Client: How does a binder hold on to a long helix whose greasy side chains lie between charged ones? That is the problem posed by this site on a transposase from the Terrabacteria group.

The target is: MGRRGYPAEFRRRVLDLLNTGRSVASIAHDLQISDQTIYAWRRQDRIDRGEIPGLSTAENAELRAAKKRIAELELQLAVTTKAVEVLKAETSPKGDTRRSS

The starting minibinder, 79 residues long, is: LERWARLLRALISLSDRIQEVLRMIAASAGMSEAYRAALIDELQSLVIELHEVLRMLKAEERRVEEENAETWGGGALNQ

Computed backbone of the complex, before any changes:
Amino acid sequence: MGRRGYPAEFRRRVLDLLNTGRSVASIAHDLQISDQTIYAWRRQDRIDRGEIPGLSTAENAELRAAKKRIAELELQLAVTTKAVEVLKAETSPKGDTRRSS
Amino acid sequence: LERWARLLRALISLSDRIQEVLRMIAASAGMSEAYRAALIDELQSLVIELHEVLRMLKAEERRVEEENAETWGGGALNQ
Repeated sequence: MGRRGYPAEFRRRVLDLLNTGRSVASIAHDLQISDQTIYAWRRQDRIDRGEIPGLSTAENAELRAAKKRIAELELQLAVTTKAVEVLKAETSPKGDTRRSS
Repeated sequence: LERWARLLRALISLSDRIQEVLRMIAASAGMSEAYRAALIDELQSLVIELHEVLRMLKAEERRVEEENAETWGGGALNQ
């Protein structure tokens, strides 16, 4: 079953399996997860433990939330841009209601 | 990352101003047509400015992603 959204406890369990000496290929096969995903989890764990440089799990979560916020603002901007076009067309293509003299 | 955060704060501030101007336009019934036109002009200017800030944010986002991928890829992909 190829569900997204691997919870933190599931990832911790996978890392525990690696620590018992099981290979990445073995775990990837048993759980139907790509080996690249498992390597990424191991790398992230090492970053979080301070063993190698990189963005922590918390920092990545903040980035993901901010990217979601940006995407929401992009949609809002697209809607507002069209609203400006409509509003400008409604106010008049040339002269407003002003009467010359 | 600090540059990215500054750009995001600017984006949110511009978005807040856009929402305020939209509310003023919605509440402008009974106001002069010149008043409404000025609000619409301001809205258009804000939209243009927001587009520019978004472009800078996406460029900075790309830089951060490349830094992450380089670190990850060097350990996993370029074996």

Consultant: It lays two helices along the target, covering hydrophobic residues and pairing with nearby charges. Every structure and effect on binding here is a computed judgement, not a measurement. Each mutant is compared with the parent sequence, the best binder up to that point.

Client: I'm worried I25G might wreck binding. Should I be?

Consultant: Yes, binding is predicted to worsen. In the binder's first helix, I25 rests against target L87, and with glycine there is no reliably placed complex. Losing that hydrophobic cover or loosening the helix could be responsible. I25 stays.

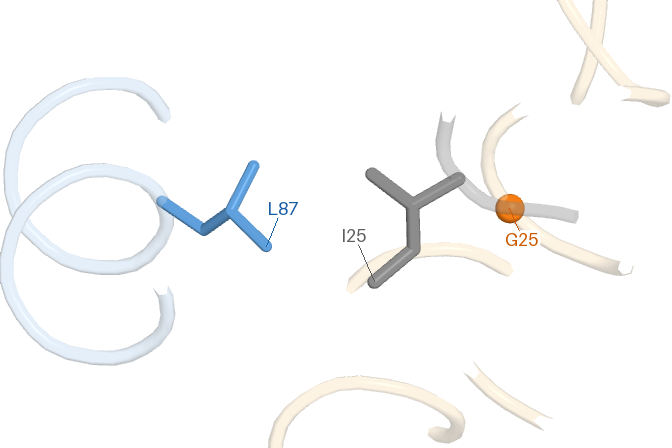
I25G beside target L87, with the old side chain in gray, the new residue in orange and the target's residues in blue. In every panel, a dashed line is a polar contact in that particular model; some don't hold up in repeat predictions, and the text doesn't count them.

Client: In which direction does A5R push binding?

Consultant: Upward, by prediction. This first-helix alanine has no lasting contact, whereas arginine reaches target E62 and forms a salt bridge, a likely source of the gain. Binder L1, W4 and N68 also pick up contacts, although binder E61 loses its salt bridge to target K67. A5R joins the parent sequence.

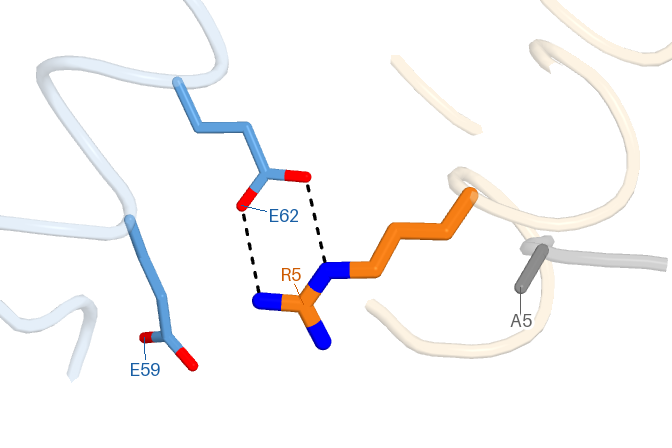
A5R with target E59 and E62.

Client: Would Q44E strengthen how the binder grips the target?

Consultant: No, predicted binding stays roughly where it was. In the binder's second helix, Q44 lies against target V84 and K88 and hydrogen-bonds to the lysine. Glutamate keeps the packing and makes a salt bridge instead, apparently an even trade. The glutamine stays.

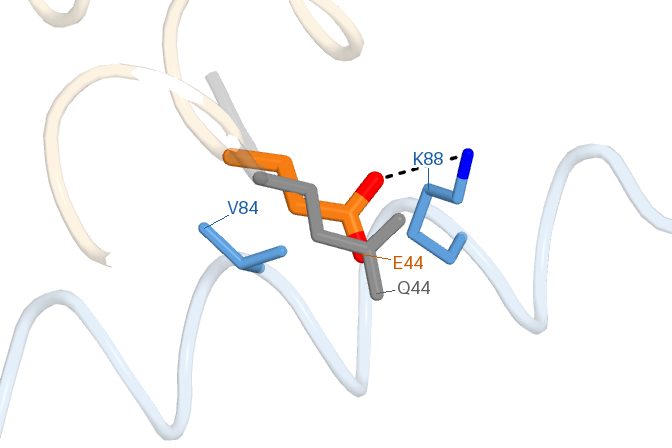
Q44E with target V84 and K88.

Client: Does D41W hurt binding?

Consultant: No, modelled binding is essentially unchanged. D41, in the second helix, forms a salt bridge with target K88, while tryptophan finds no stable partner. That bridge seems dispensable, though contacts also shift elsewhere. The mutation is not kept.

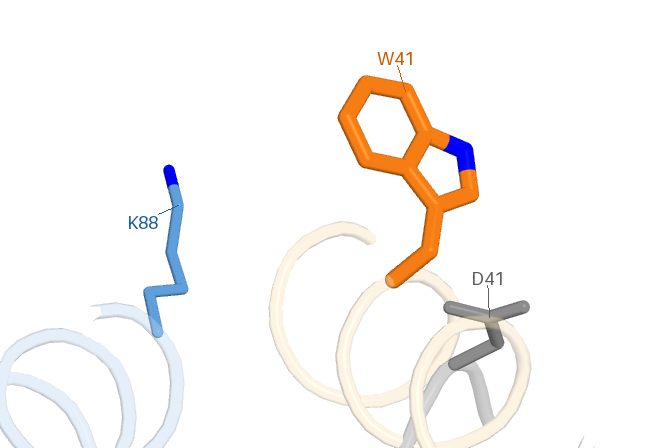
D41W with target K88.

Client: Could E65Q give the binder a tighter hold?

Consultant: No, the expected hold stays similar. E65, late in the second helix, pairs with the charge of target K67, which glutamine only grazes. Perhaps water competes well enough to make that salt bridge worth little. E65 remains.

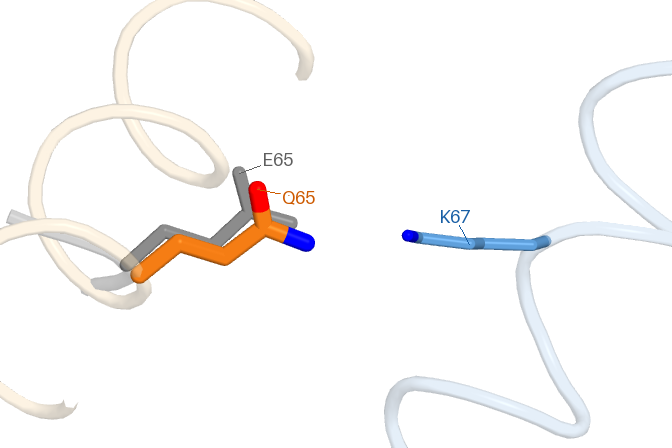
E65Q with target K67.

Client: Would N78E help or hurt the interaction?

Consultant: Neither, really, as predicted. Position 78 is in the binder's tail loop, where neither asparagine nor glutamate engages the target consistently. The parent sequence is unchanged.

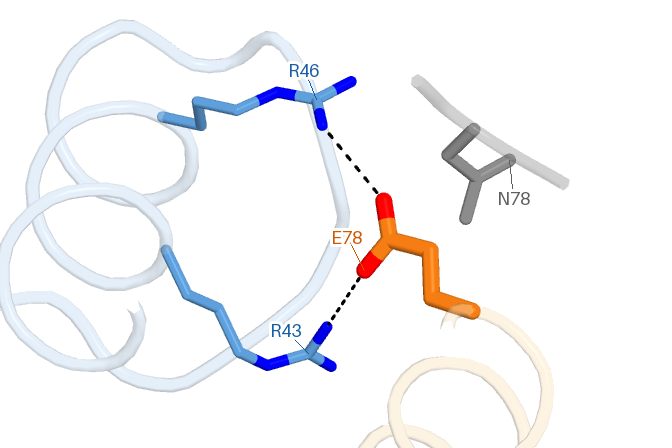
N78E with target R43 and R46, the old binder overlaid on the new pose.

Client: Should I worry that E61V might wreck binding?

Consultant: No, it is predicted to enhance it. In the parent sequence, this second-helix glutamate leans on target K67 without a salt bridge. Valine touches both K67 and target L63, so a nonpolar group probably suits this patch of leucine and lysine carbons better. Among other shifts, binder L54 gains contact with target I70. E61V is carried forward.

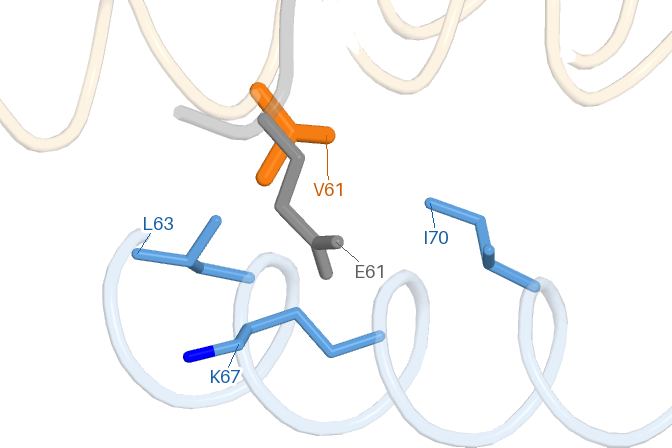
E61V with target L63, K67 and I70.

Client: With V61 in place, which way does Q44E push binding?

Consultant: Nowhere; the prediction stays put. A salt bridge again replaces the hydrogen bond to target K88, and binder I40 loses touch with that lysine. The added charge seems to buy nothing in either background, so it is left out.

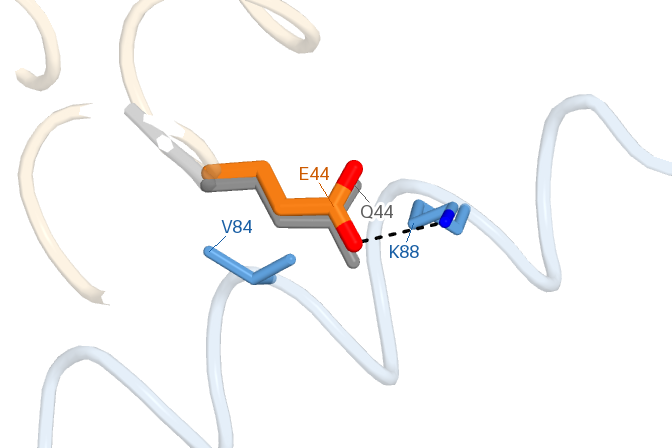
Q44E beside target V84 and K88.

Client: Would N68L strengthen the grip?

Consultant: No, it greatly weakens the predicted grip. N68, toward the end of the second helix, touches target loop residue L55 and hydrogen-bonds to its backbone. Leucine keeps the contact but cannot make the bond. Binder T71 also loses its bond to target R43, and binder W72 leaves target A40, suggesting that asparagine positions this whole end. N68 stays.

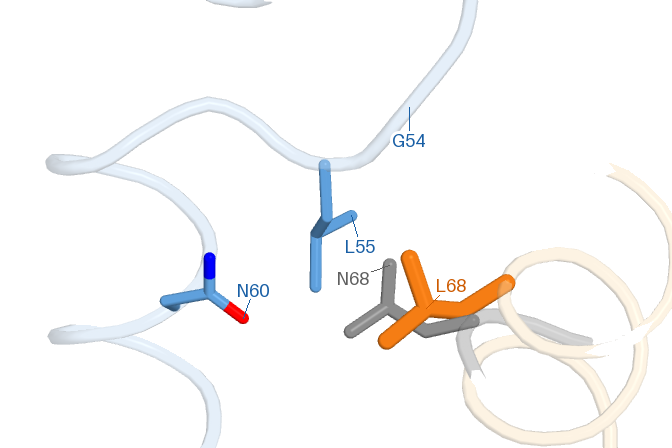
N68L with target G54, L55 and N60.

Client: Does T71E hurt binding?

Consultant: Yes, it is predicted to hurt. Near the second helix's end, T71 has a backbone hydrogen bond with target R43. Glutamate loses it and merely brushes target P53 and G54, while binder W72 parts from target A40 and Q44. The mutation may unseat this end, and is dropped.

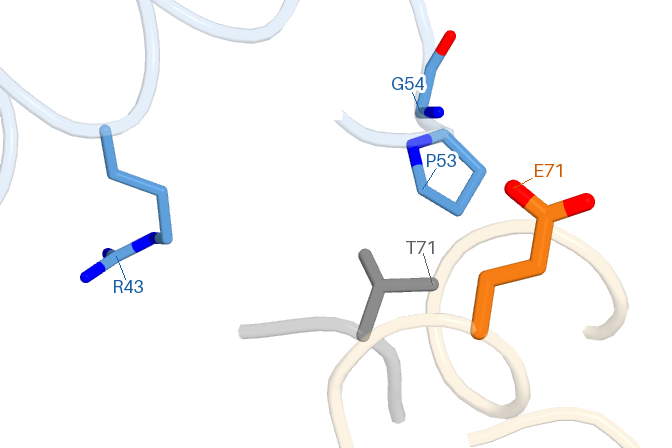
T71E with target R43, P53 and G54.

Client: Could T71N give a tighter hold?

Consultant: No, the computed hold stays similar. Asparagine preserves the backbone hydrogen bond with target R43, so keeping that geometry may matter more than having threonine itself. The parent sequence retains T71.

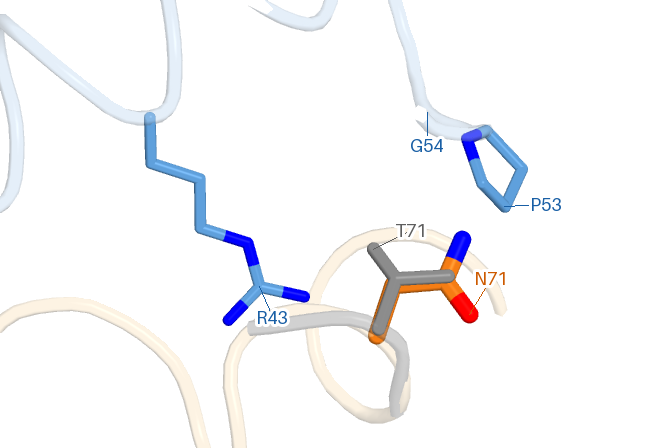
T71N with target R43, P53 and G54.

Client: Would I18Q help or hurt the interaction?

Consultant: Help, according to the prediction. I18, in the first helix, sits against target T80. Glutamine keeps that contact and adds a hydrogen bond, plausibly satisfying a hydroxyl that isoleucine can only cover. The gain comes despite binder S15 losing its hydrogen bonding to target Q76. I18Q joins the parent sequence.

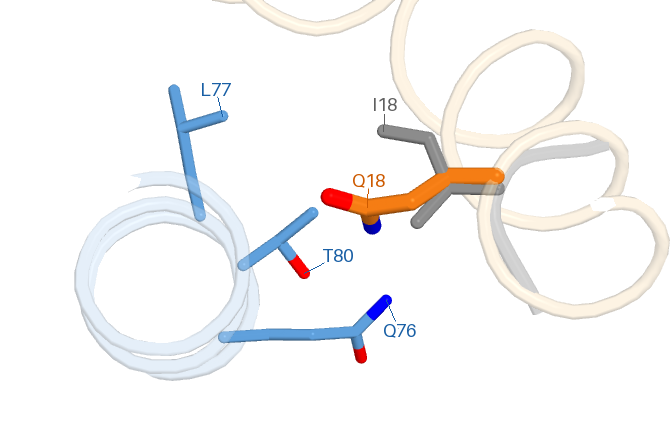
I18Q with target Q76, L77 and T80.

Client: I'm worried V47Y might wreck binding. Should I be?

Consultant: Yes, binding is expected to worsen. V47, in the second helix, nestles among target L77, T80 and T81. Tyrosine loses the T80 contact, as does binder L43, and binder Q44 comes away from target V84. The ring is probably too bulky for this snug spot. V47 stays.

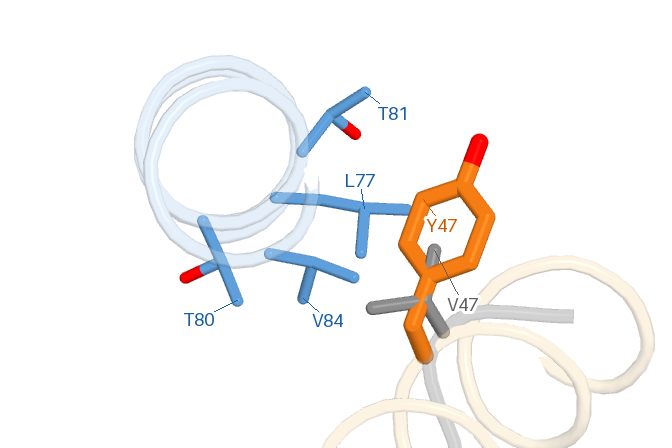
V47Y with target L77, T80, T81 and V84.

Client: In which direction does I25Y push binding?

Consultant: Neither way, by prediction. Tyrosine covers target L87 as isoleucine does, with contacts both gained and lost elsewhere. Set beside the glycine mutant, this suggests that the position needs a substantial side chain but tolerates different shapes. I25 is retained.

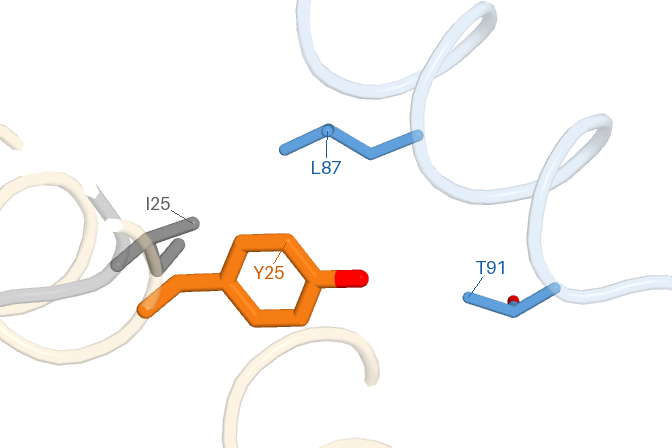
I25Y with target L87 and T91.

Client: Would L8F strengthen the grip?

Consultant: No, modelled binding stays about level. L8, in the first helix, touches target A66, and phenylalanine extends to target R69 and I70 too. The contacts don't explain why that wider reach brings no benefit. L8 stays.

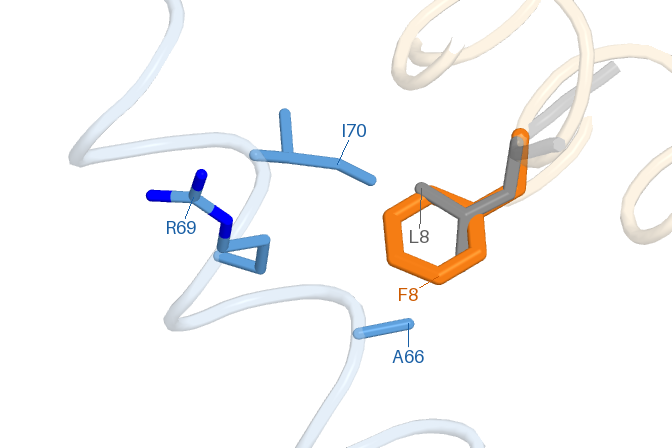
L8F with target A66, R69 and I70.

Client: Does Q19V hurt binding?

Consultant: No, predicted binding is essentially unchanged. Q19, in the first helix, lies against target Q76 and hydrogen-bonds to it, while valine hardly reaches it. That bond appears optional, but the parent sequence keeps Q19.

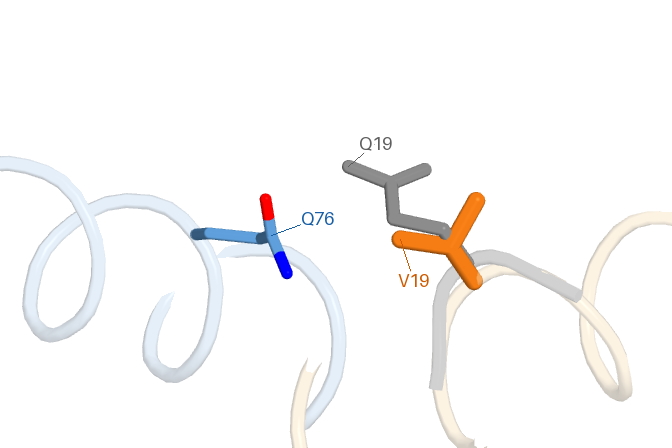
Q19V with target Q76.

Client: Could V61A give the binder a tighter hold?

Consultant: No, a much looser hold is predicted. Valine fits against target L63 and K67, whereas alanine only skims L63. Taken with the glutamate comparison, this suggests that removing charge is not enough: the side chain must also fill the space. V61 stays.

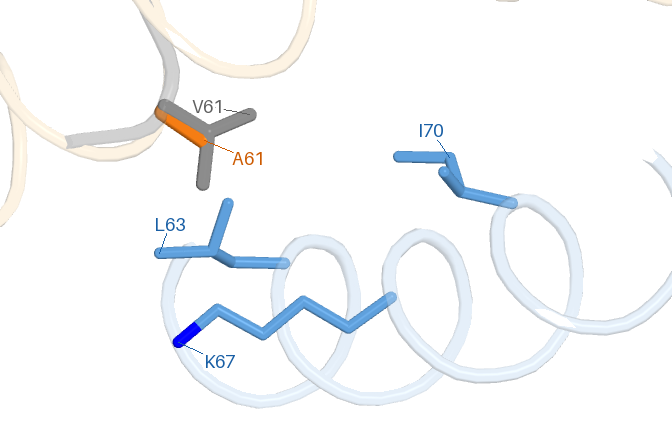
V61A with target L63, K67 and I70.

Client: Would E65K help or hurt the interaction?

Consultant: Hurt, the prediction says. Here E65 touches target L63 and K67 and forms a salt bridge with the latter. Lysine keeps only a glancing contact with L63, and binder W72 loses target A40. Since neutral glutamine is tolerated in an earlier parent sequence, repulsion from K67 is a likelier cause than the missing bridge alone. E65 is kept.

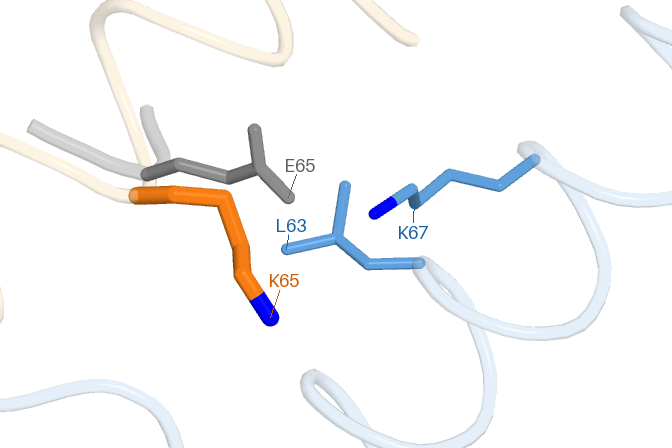
E65K with target L63 and K67.

Client: Which design comes out best overall?

Consultant: A5R+I18Q+E61V, which has a confidently modelled interface and is predicted to bind far better than the start.

Its sequence is: LERWRRLLRALISLSDRQQEVLRMIAASAGMSEAYRAALIDELQSLVIELHEVLRMLKAEVRRVEEENAETWGGGALNQ

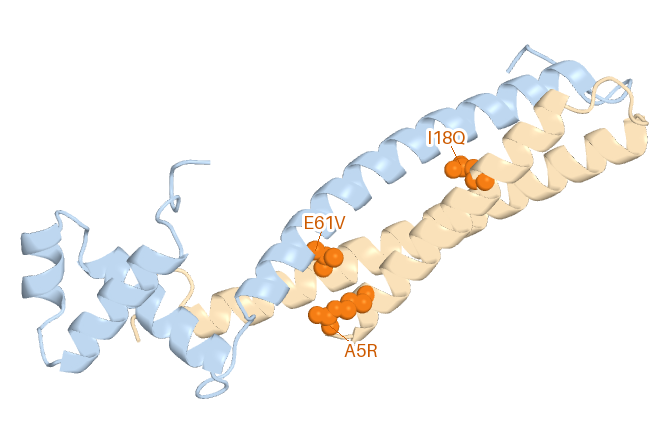
The whole final complex, with the target pale blue, the binder pale orange and the side chains of A5R+I18Q+E61V as orange spheres.

Client: So what does this target want from a binder?

Consultant: The predictions favor a fitted hydrophobic strip along the target helix. On the binder, that means a substantial side chain at 25, a compact one at 47, and a nonpolar one larger than alanine at 61. Binder W4, L11, I40, L43, L50 and L57 also line the strip, though their individual worth is untested.

They also favor well-placed polar partners: arginine at 5 for target E62, glutamine at 18 for target T80, and asparagine at 68 for the backbone of target L55. At 71, threonine or asparagine preserves the backbone bond with target R43. The substitutions at binder positions 8, 19, 41, 44 and 78 make little predicted difference, so an extra contact or salt bridge is no guarantee of a gain.

The binder residues they disfavor are glycine at 25, tyrosine at 47, alanine or glutamate at 61, lysine at 65, leucine at 68 and glutamate at 71. The largest predicted losses come from shrinking V61 and from replacing the hydrogen-bonding amide of N68.